# Redesigning a minibinder against a Nostoc HNH endonuclease

The target is an HNH endonuclease from Nostoc, possibly a single domain of it: MTKVFILDANQEPLYPVRISHARLLLSQGKATVFQRYPFTIILKESLSNLKLEQLGFKIHPSIKIIRNS

The starting minibinder: NNEEEEYSAAELRELIPEITRRFERFKADNAAIMAKAAEDDNPSPEEFSAVVSVLEMHMAYKMLIRIAKAQLAEAEQ

Structure prediction before any mutation:
């Protein structure tokens, strides 16, 4: 059956999912529609920021990683 | 917080391979979750939460590696 393609915020491919997962991502505001054929959604860049501190890093405004202290 | 500390070029040279290995392990450890999401059209709340976490972490790893590599390249000019 038809899978929905997912792009990261830089338009690079991630994992395909079935429509139910895609609808949930859209309804929760985590993604937006990128194109309809083939149906593709793109994730919001803000999602990556939620996990950077879990990995032990921060991104400085000058686009550099810094220690999380 | 007034104390921000950048990684040096030498530290980045060691760090980038380590983060890359963690990312490859992360992808391998979560491949089954994403494979199921590609086939399952009736996710439980727990399954969806796991999928979201995988996607967020994947994006975080990619952002981190991209920035670290650009930072190292600049420092080595």
């Amino acid at each position: 059956m038809t899978k929905v393609f997912i792009l990261d915020a830089n338009q690079e491919p991630l994992y395909p999912v079935r429509i139910s997962h895609a609808r949930l991502l859209l309804s929760q505001g985590k993604a937006t529609v990128f194109q309809r054929y083939p149906f593709t959604i793109i994730l919001k860049e803000s999602l990556s920021n939620l996990k950077l501190e879990q990995l032990g890093f921060k991104i400085h405004p000058s686009i550099k990683i810094i220690r999380n202290s | 917080n007034n104390e921000e500390e950048e990684y040096s070029a030498a530290e980045l040279r060691e760090l980038i391979p380590e983060i890359t290995r963690r990312f490859e392990r992360f992808k391998a450890d979560n491949a089954a979750i994403m494979a199921k999401a590609a086939e399952d059209d009736n996710p439980s709340p727990e399954e969806f939460s796991a999928v979201v976490s995988v996607l967020e972490m994947h994006m975080a790893y990619k952002m981190l590696i991209r920035i670290a590599k650009a930072q190292l390249a600049e420092a080595e000019q």

All structures and changes in binding described here come from computation, not from measurement.

## 1. Glu3→Phe/Lys27→His

Problem: What does Glu3→Phe/Lys27→His do in the binder's opening loop and first helix?

Solution: The variant is superior by the score and becomes the parent sequence. Phe3 makes no steady contact, and His27 only grazes target Leu14 and Tyr15. Elsewhere, binder His58 switches its hydrogen bond from target Tyr15 to Asp8, and binder Met59 gains contact with target Ala9. The benefit may be indirect, and neither mutation can be credited alone.

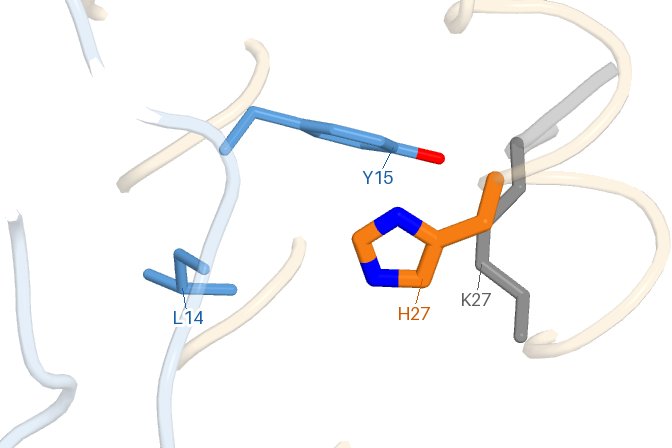
Lys27→His beside target Leu14 and Tyr15, with the old side chain in gray, the new one in orange and target residues in blue. Each close-up shows one of several predicted models, with close polar atoms joined by dashes; the description keeps to bonds found in a majority of the models.

## 2. Glu5→Lys/Tyr7→Phe/Val54→Ile/Lys62→Glu

Problem: How do two charge reversals and two conservative swaps fare in Glu5→Lys/Tyr7→Phe/Val54→Ile/Lys62→Glu?

Solution: By the score, they are far inferior. Lys62, in the binder's second helix, forms salt bridges with target Asp8 and Glu12, whereas glutamate puts a negative charge beside Asp8, a likely source of repulsion. Binder position 5 also loses its backbone hydrogen bond with target Arg67. Phe7 keeps the tyrosine's contacts, and Ile54 has no steady partner.

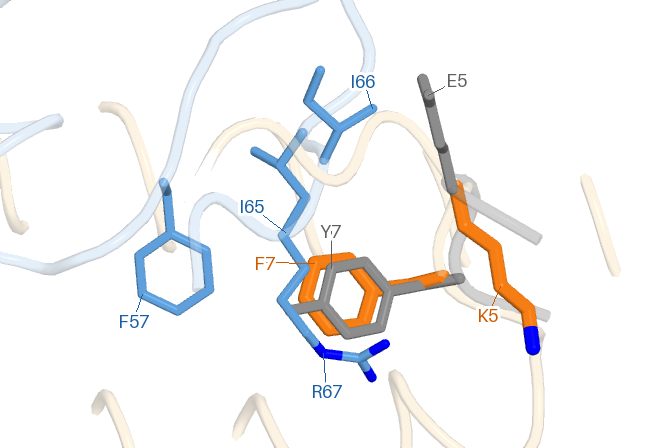
Tyr7→Phe and Glu5→Lys with target Phe57, Ile65, Ile66 and Arg67.

## 3. Glu5→Lys/Tyr7→Phe/Ala60→Asn/Lys62→Ser

Problem: What if the same loop mutations come with neutral polar residues in the second helix, as Glu5→Lys/Tyr7→Phe/Ala60→Asn/Lys62→Ser?

Solution: This too is far inferior by the score. The binder's small Ala60 nestles against target Ser48, Lys51 and Leu52, but asparagine retains only Lys51, suggesting a poor fit. Ser62 trades two salt bridges for a hydrogen bond to target Asn10, and the backbone bond at position 5 disappears again.

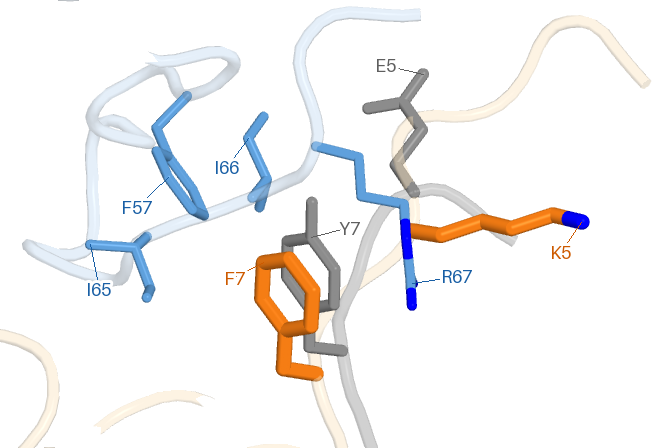
Target Phe57, Ile65, Ile66 and Arg67 around Tyr7→Phe and Glu5→Lys.

## 4. Tyr7→Phe/Ser53→Tyr

Problem: Tyr7→Phe/Ser53→Tyr removes a hydroxyl from the opening loop and adds a ring to the second helix. What follows?

Solution: The pair is inferior by the score. Phe7 preserves the existing packing, and Tyr53 leans on target Lys51, which serine hardly reaches. However, binder Glu56 loses its salt bridge with target Lys30, which may outweigh the added contact.

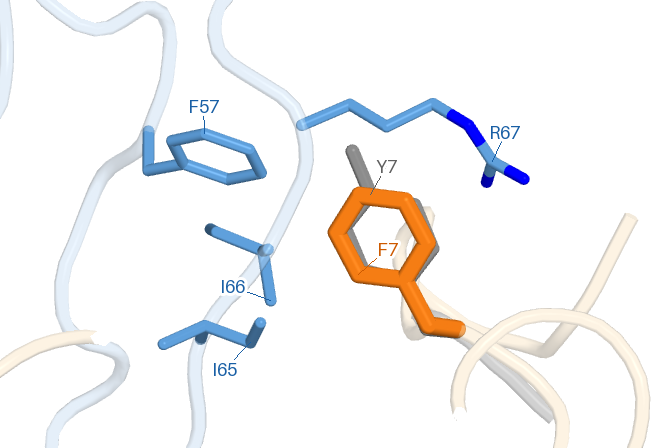
Tyr7→Phe beside target Phe57, Ile65, Ile66 and Arg67.

## 5. Glu56→Pro/Lys62→Glu

Problem: How does the second helix respond to Glu56→Pro/Lys62→Glu?

Solution: The variant is far inferior by the score, with no reliable predicted placement. In the parent sequence, Glu56 forms salt bridges with target Lys30 and Lys51. Proline removes that charge and tends to break helices, while Glu62 would face an acidic patch. Either could contribute.

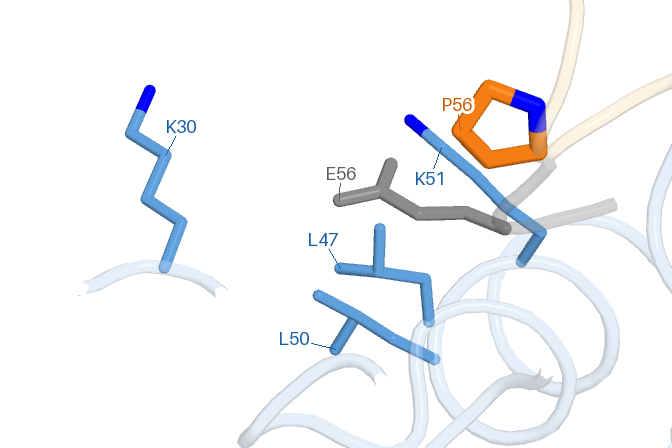
Glu56→Pro with target Lys30, Leu47, Leu50 and Lys51.

## 6. Glu6→Tyr/Ile19→Phe/Phe48→Asp/Ala60→Leu

Problem: What comes of Glu6→Tyr/Ile19→Phe/Phe48→Asp/Ala60→Leu, which spans the opening loop and both helices?

Solution: The result is far inferior by the score. Tyr6 adds contacts with target His60, Lys64 and Ile66, Phe19 stays on target Phe57, and Leu60 exchanges target Ser48 for Leu55. Asp48 pairs with target Arg18 and His21 but abandons Leu24, Leu25 and Gln28. Uncovering that largely hydrophobic patch may cost more than the new contacts repay.

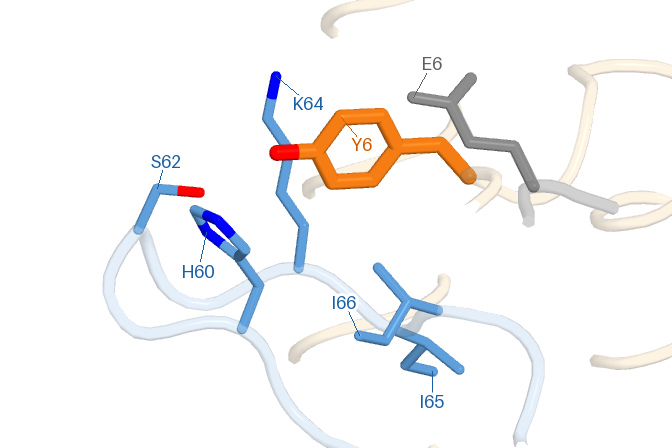
Glu6→Tyr near target His60, Lys64 and Ile66.

## 7. Glu4→Trp/Leu15→Phe/Arg22→Ile/Phe48→Tyr

Problem: Where does the aromatic-rich set Glu4→Trp/Leu15→Phe/Arg22→Ile/Phe48→Tyr land?

Solution: It is far inferior by the score and yields no trustworthy complex. In the parent sequence, loop residue Glu4 is peripheral, while on the first helix Leu15 touches target Phe57 and Arg22 bonds to the backbone of target Leu55. Tyr48 would bring a hydroxyl toward the target's leucines, but the cause remains unresolved.

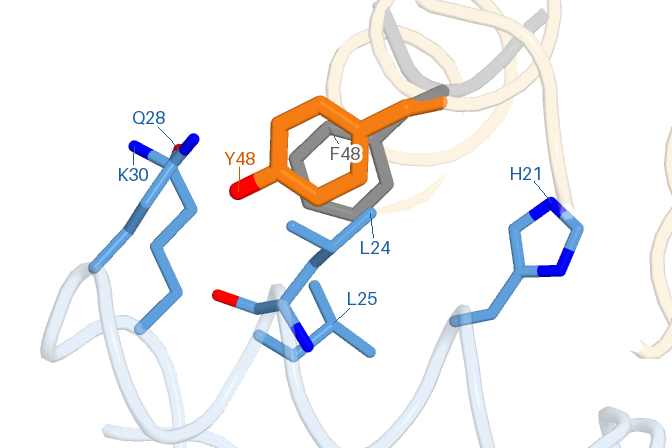
Phe48→Tyr laid onto the parent's pose, with target His21, Leu24, Leu25 and Gln28.

## 8. Phe3→Glu/Arg22→Ser/Ala37→Asn/Ala60→Ile

Problem: What happens when Phe3→Glu/Arg22→Ser/Ala37→Asn/Ala60→Ile restores a glutamate, shortens an arginine and enlarges two alanines?

Solution: Far inferior by the score, this variant cannot be placed with confidence. Both alanines sit against the target in the parent sequence: Ala37 by target Val17, Arg18 and His21, and Ala60 by target Ser48, Lys51 and Leu52. Crowding is plausible, though it cannot be separated from the other changes.

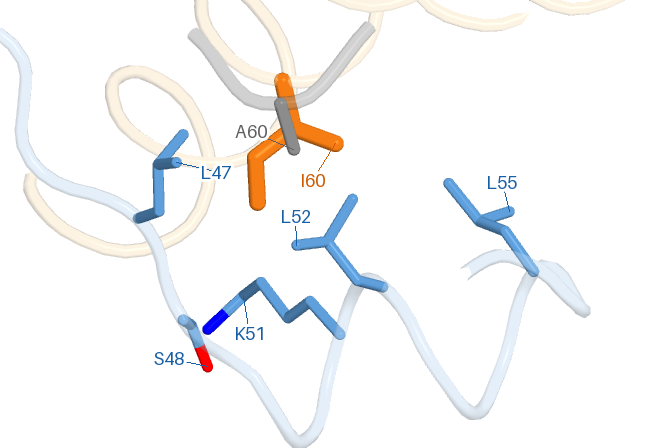
Ala60→Ile among target Ser48, Lys51 and Leu52.

## 9. Tyr7→Phe/Pro17→Ala/Asp29→Asn/Lys62→Gln

Problem: How does Tyr7→Phe/Pro17→Ala/Asp29→Asn/Lys62→Gln, which turns two charges into amides, compare with the parent sequence?

Solution: It comes out inferior by the score. Gln62 replaces the lysine's salt bridges with a hydrogen bond to target Asp8, and Phe7 slips off target Phe57. Positions 17 and 29, on the first helix, have no steady contacts before or after. Binder Ala37 also loses its backbone bond with target Arg18, so the cost may be spread over several sites.

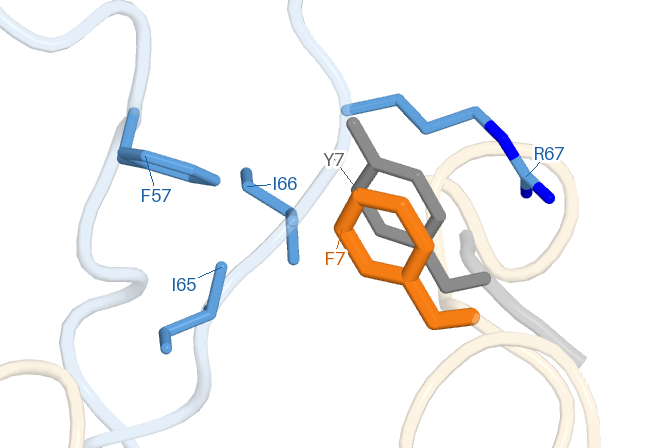
Tyr7→Phe shown with target Phe57, Ile65, Ile66 and Arg67.

## 10. Met59→Trp/Tyr61→Trp

Problem: What do two tryptophans, Met59→Trp/Tyr61→Trp, do in the middle of the second helix?

Solution: They leave the design far inferior by the score. Trp59 gives up the methionine's contacts with target Leu43, Leu47 and Ser48 and meets Glu45 and Ser46 instead. Trp61 simply stays on target Leu55. A flexible methionine probably fits between the target's leucines better than a broad, rigid ring.

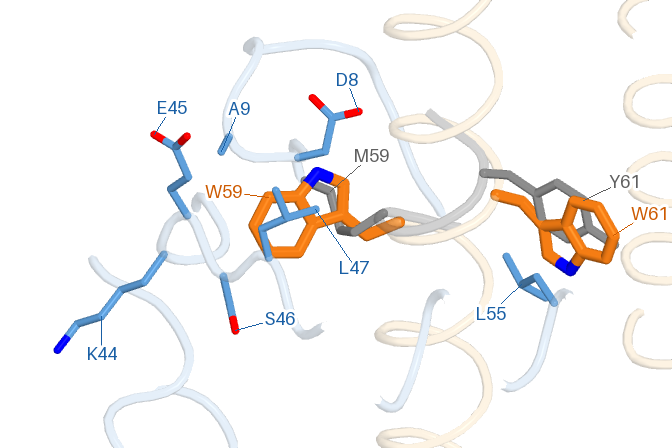
Met59→Trp and Tyr61→Trp with target Asp8, Ala9, Glu45, Leu47 and Leu55.

## 11. Asp41→Gln/Lys62→Tyr/Ile67→Trp/Gln71→Ile

Problem: What is the effect of Asp41→Gln/Lys62→Tyr/Ile67→Trp/Gln71→Ile in the connecting loop and second helix?

Solution: By the score it is far inferior, and its position on the target is uncertain. The mutations remove the charges that pair binder Asp41 with target Arg18 and binder Lys62 with target Asp8 and Glu12. They also enlarge Ile67, which lies against target Ile59, Ile63 and Ile65, and delete the Gln71 amide that bonds to the backbone of target Ile65. Any of these could matter.

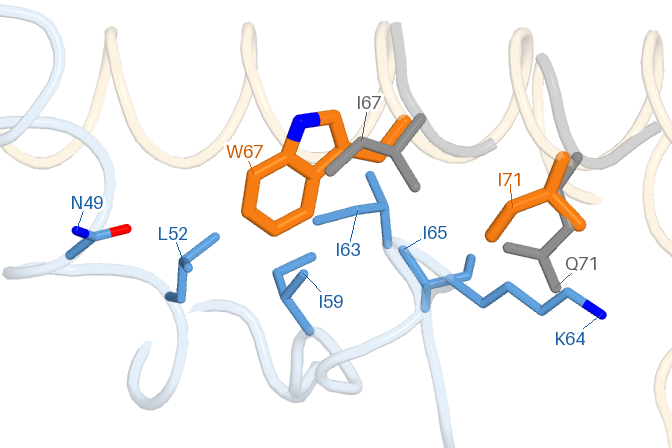
Ile67→Trp and Gln71→Ile overlaid on the parent's pose, near target Ile59, Ile63, Lys64 and Ile65.

## 12. His58→Thr/Ala60→Val

Problem: How do the beta-branched residues of His58→Thr/Ala60→Val perform in the second helix?

Solution: The combination proves far inferior by the score. Binder His58 hydrogen-bonds to target Asp8 and rests on Leu14, whereas threonine only brushes Leu14. Val60 keeps target Lys51 but loses Ser48 and Leu52. Branching next to the backbone also tends to disfavor helices, which may add to the cost.

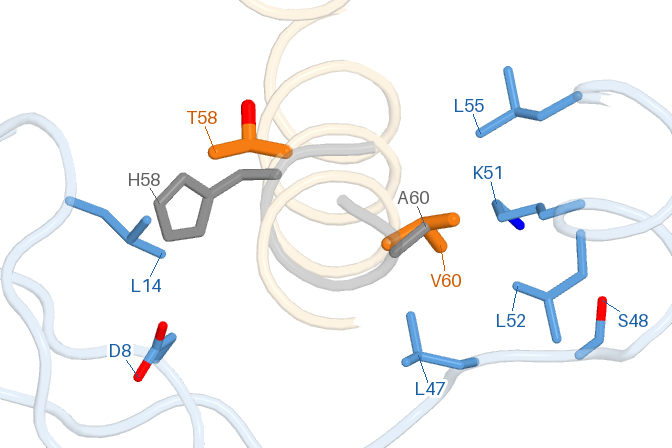
Ala60→Val and His58→Thr with target Asp8, Leu14, Ser48, Lys51 and Leu52.

## 13. Ala38→Lys/Met57→Tyr

Problem: Ala38→Lys/Met57→Tyr places a larger side chain on each helix. How does it fare?

Solution: It is far inferior to the parent sequence by the score. Lys38 contacts target Pro16, and Tyr57 keeps the methionine's partners while adding a hydrogen bond to target Gln54. These local gains do not explain the result. Losses elsewhere may contribute, including the links from binder Asp41 to target Ser20 and from binder Glu56 to target Lys30.

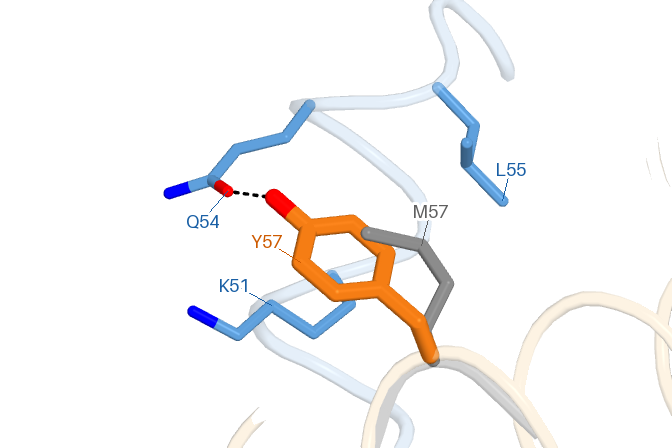
Met57→Tyr beside target Lys51, Gln54 and Leu55.

## 14. Asn42→His/Ala68→Tyr

Problem: What about adding rings to the connecting loop and the late second helix with Asn42→His/Ala68→Tyr?

Solution: This variant is far inferior by the score, and no dependable binding mode emerges. In the parent sequence, Asn42 only skims target Ser20, as Ala68 does target Ile65. Such light contacts explain little, although tyrosine may need more room than is available.

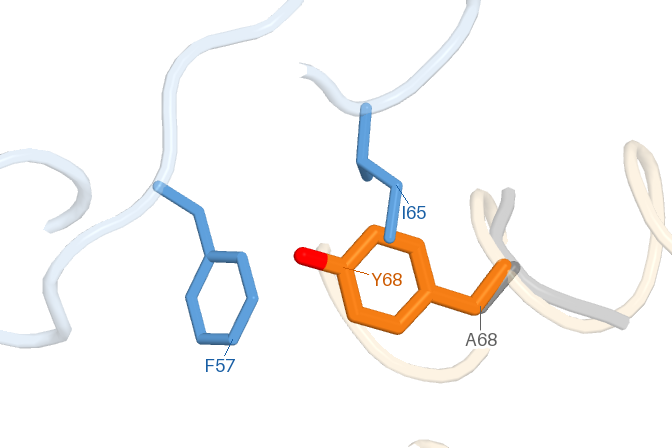
Ala68→Tyr superimposed on the parent's pose, with target Phe57 and Ile65.

## 15. Glu5→Lys/Tyr7→Phe/Asp40→Asn/Lys62→Arg

Problem: What results from Glu5→Lys/Tyr7→Phe/Asp40→Asn/Lys62→Arg, which keeps position 62 positive while altering the loops?

Solution: The design is far inferior by the score and lacks a convincing predicted complex. Loop residue Asp40 has only faint contacts in the parent sequence, and keeping the charge at 62 is not enough to sustain this combination. Glu5→Lys, which accompanies a lost backbone bond in variants 2 and 3, is a suspect but is never tested alone.

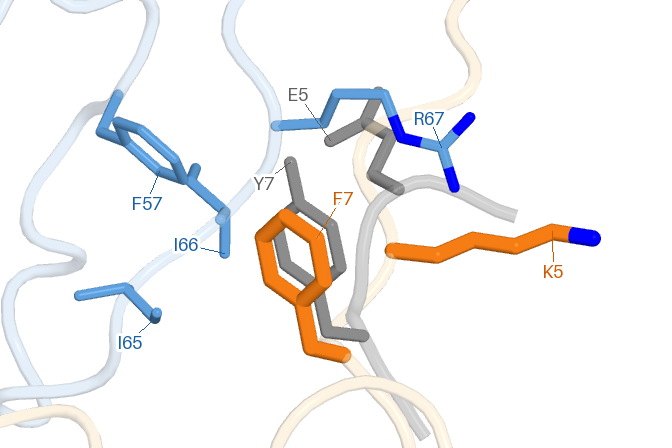
Tyr7→Phe and Glu5→Lys near target Phe57, Ile65, Ile66 and Arg67.

## 16. Tyr7→Phe/Arg22→Ser/Ala38→Trp/Lys62→Gln

Problem: What happens when two mutations from variant 9 join two in the first helix, giving Tyr7→Phe/Arg22→Ser/Ala38→Trp/Lys62→Gln?

Solution: The variant is superior by the score, and all four mutations pass into the parent sequence. Where Ala38 hardly reaches the target, tryptophan spreads across target Met1, Lys3, Pro16, Val17 and Arg18, and its backbone hydrogen-bonds to Arg18. Gln62 bonds to target Asp8 and the backbone of Pro13, while binder Phe26, His27 and Val54 gain contacts with target Tyr15. Phe7 keeps its packing, and Ser22 loses the arginine's bond to target Leu55.

Since variant 9 also carries Phe7 and Gln62, the surface covered by Trp38 is an appealing explanation, though no variant isolates it.

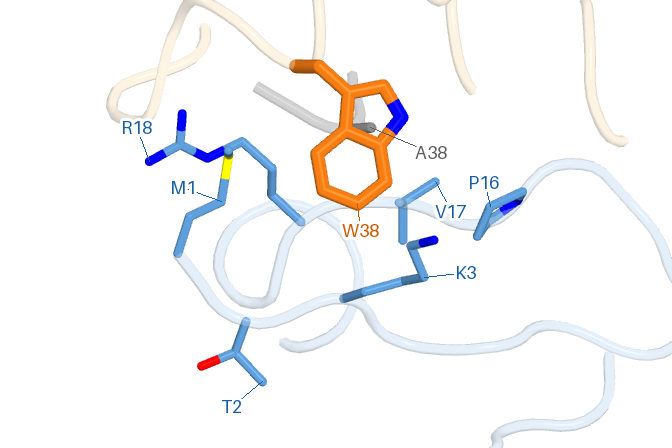
Ala38→Trp with target Met1, Lys3, Pro16, Val17 and Arg18.

## 17. Phe48→Arg/Tyr61→Phe

Problem: How does the new parent sequence take Phe48→Arg/Tyr61→Phe in its second helix?

Solution: By the score, the variant is far inferior. Binder Phe48 covers target His21, Leu24, Leu25 and Gln28, while arginine reaches only Leu24. Phe61 holds the tyrosine's contact with target Leu55, so lost aromatic packing at position 48 is the likelier cause.

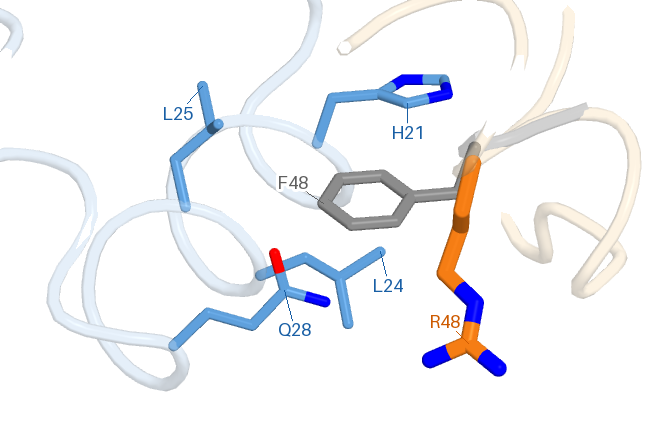
Phe48→Arg facing target His21, Leu24, Leu25 and Gln28.

## 18. Phe48→Ile/Met57→Ile

Problem: What if two second-helix residues change shape but stay hydrophobic, as in Phe48→Ile/Met57→Ile?

Solution: The pair is far inferior by the score, with no reliable arrangement on the target. Isoleucine has neither the flat face that Phe48 lays on target Leu24 and Leu25 nor the reach of Met57 toward target Lys51 and Leu55. Hydrophobicity alone appears insufficient at one or both positions.

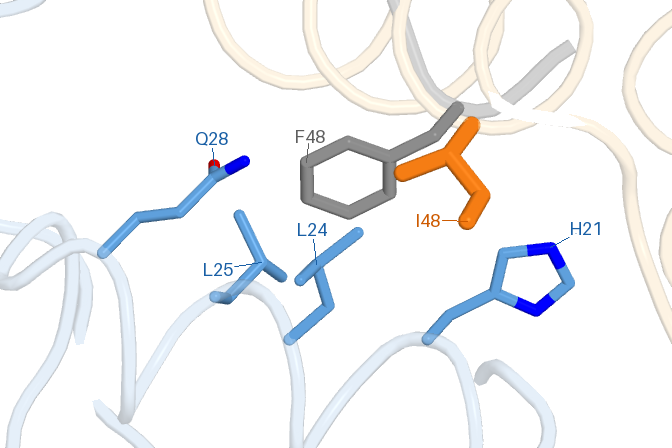
Phe48→Ile with target His21, Leu24, Leu25 and Gln28.

## 19. Trp38→Ala/Ala60→Leu

Problem: What does moving bulk from the first helix to the second do in Trp38→Ala/Ala60→Leu?

Solution: It makes the design far inferior by the score and leaves its placement unresolved. Alanine cannot cover the target surface around Lys3 and Pro16 as tryptophan does, and leucine may crowd target Lys51 and Leu52. The two effects cannot be separated here.

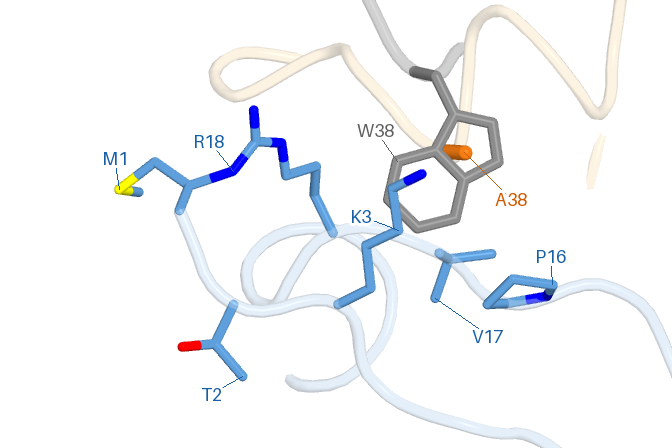
Trp38→Ala beside target Met1, Lys3, Pro16, Val17 and Arg18.

## What this target wants from a binder

The best design is variant 16, which is superior to the start by the score and has a confidently predicted interface. It carries Glu3→Phe/Tyr7→Phe/Arg22→Ser/Lys27→His/Ala38→Trp/Lys62→Gln.

Its sequence: NNFEEEFSAAELRELIPEITRSFERFHADNAAIMAKAWEDDNPSPEEFSAVVSVLEMHMAYQMLIRIAKAQLAEAEQ

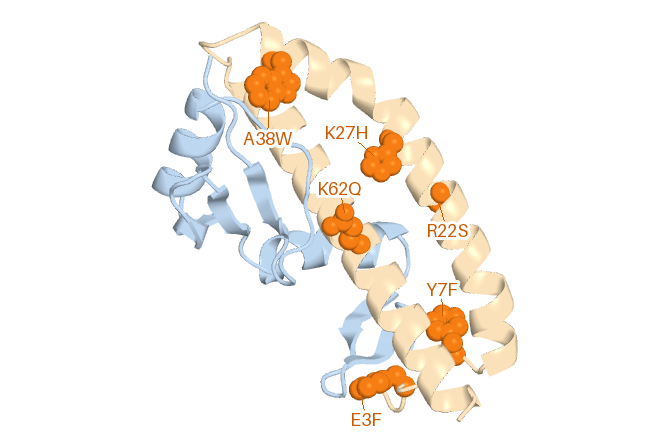
The final complex, with the target in pale blue, the binder in pale orange and side chains that differ from the start as orange spheres.

The predictions favor broad, well-fitted nonpolar contacts: tryptophan at binder position 38 over target Lys3 and Pro16 to Arg18, phenylalanine at 48 on target Leu24 and Leu25, and flexible methionines at 57 and 59. Binder Phe7, Leu12, Leu15, Ile19, Leu64 and Ile67 cover the region around target Phe57 and Ile65. Position 60 appears best kept as alanine, since every variant that enlarges it is far inferior.

Among polar contacts, the predictions favor acidic residues at binder positions 41 and 56, facing target Arg18 and Lys51, and histidines at 27 and 58 beside target Tyr15. Glutamine at 62 supplies a hydrogen bond to target Asp8, and another at 71 reaches the backbone of target Ile65.

They argue against a negative charge at 62, proline within the second helix, lysine at 5, replacing Phe48, and extra bulk at 59, 60, 67 or 68. Because every variant combines mutations, each of these preferences is an inference about predicted binding.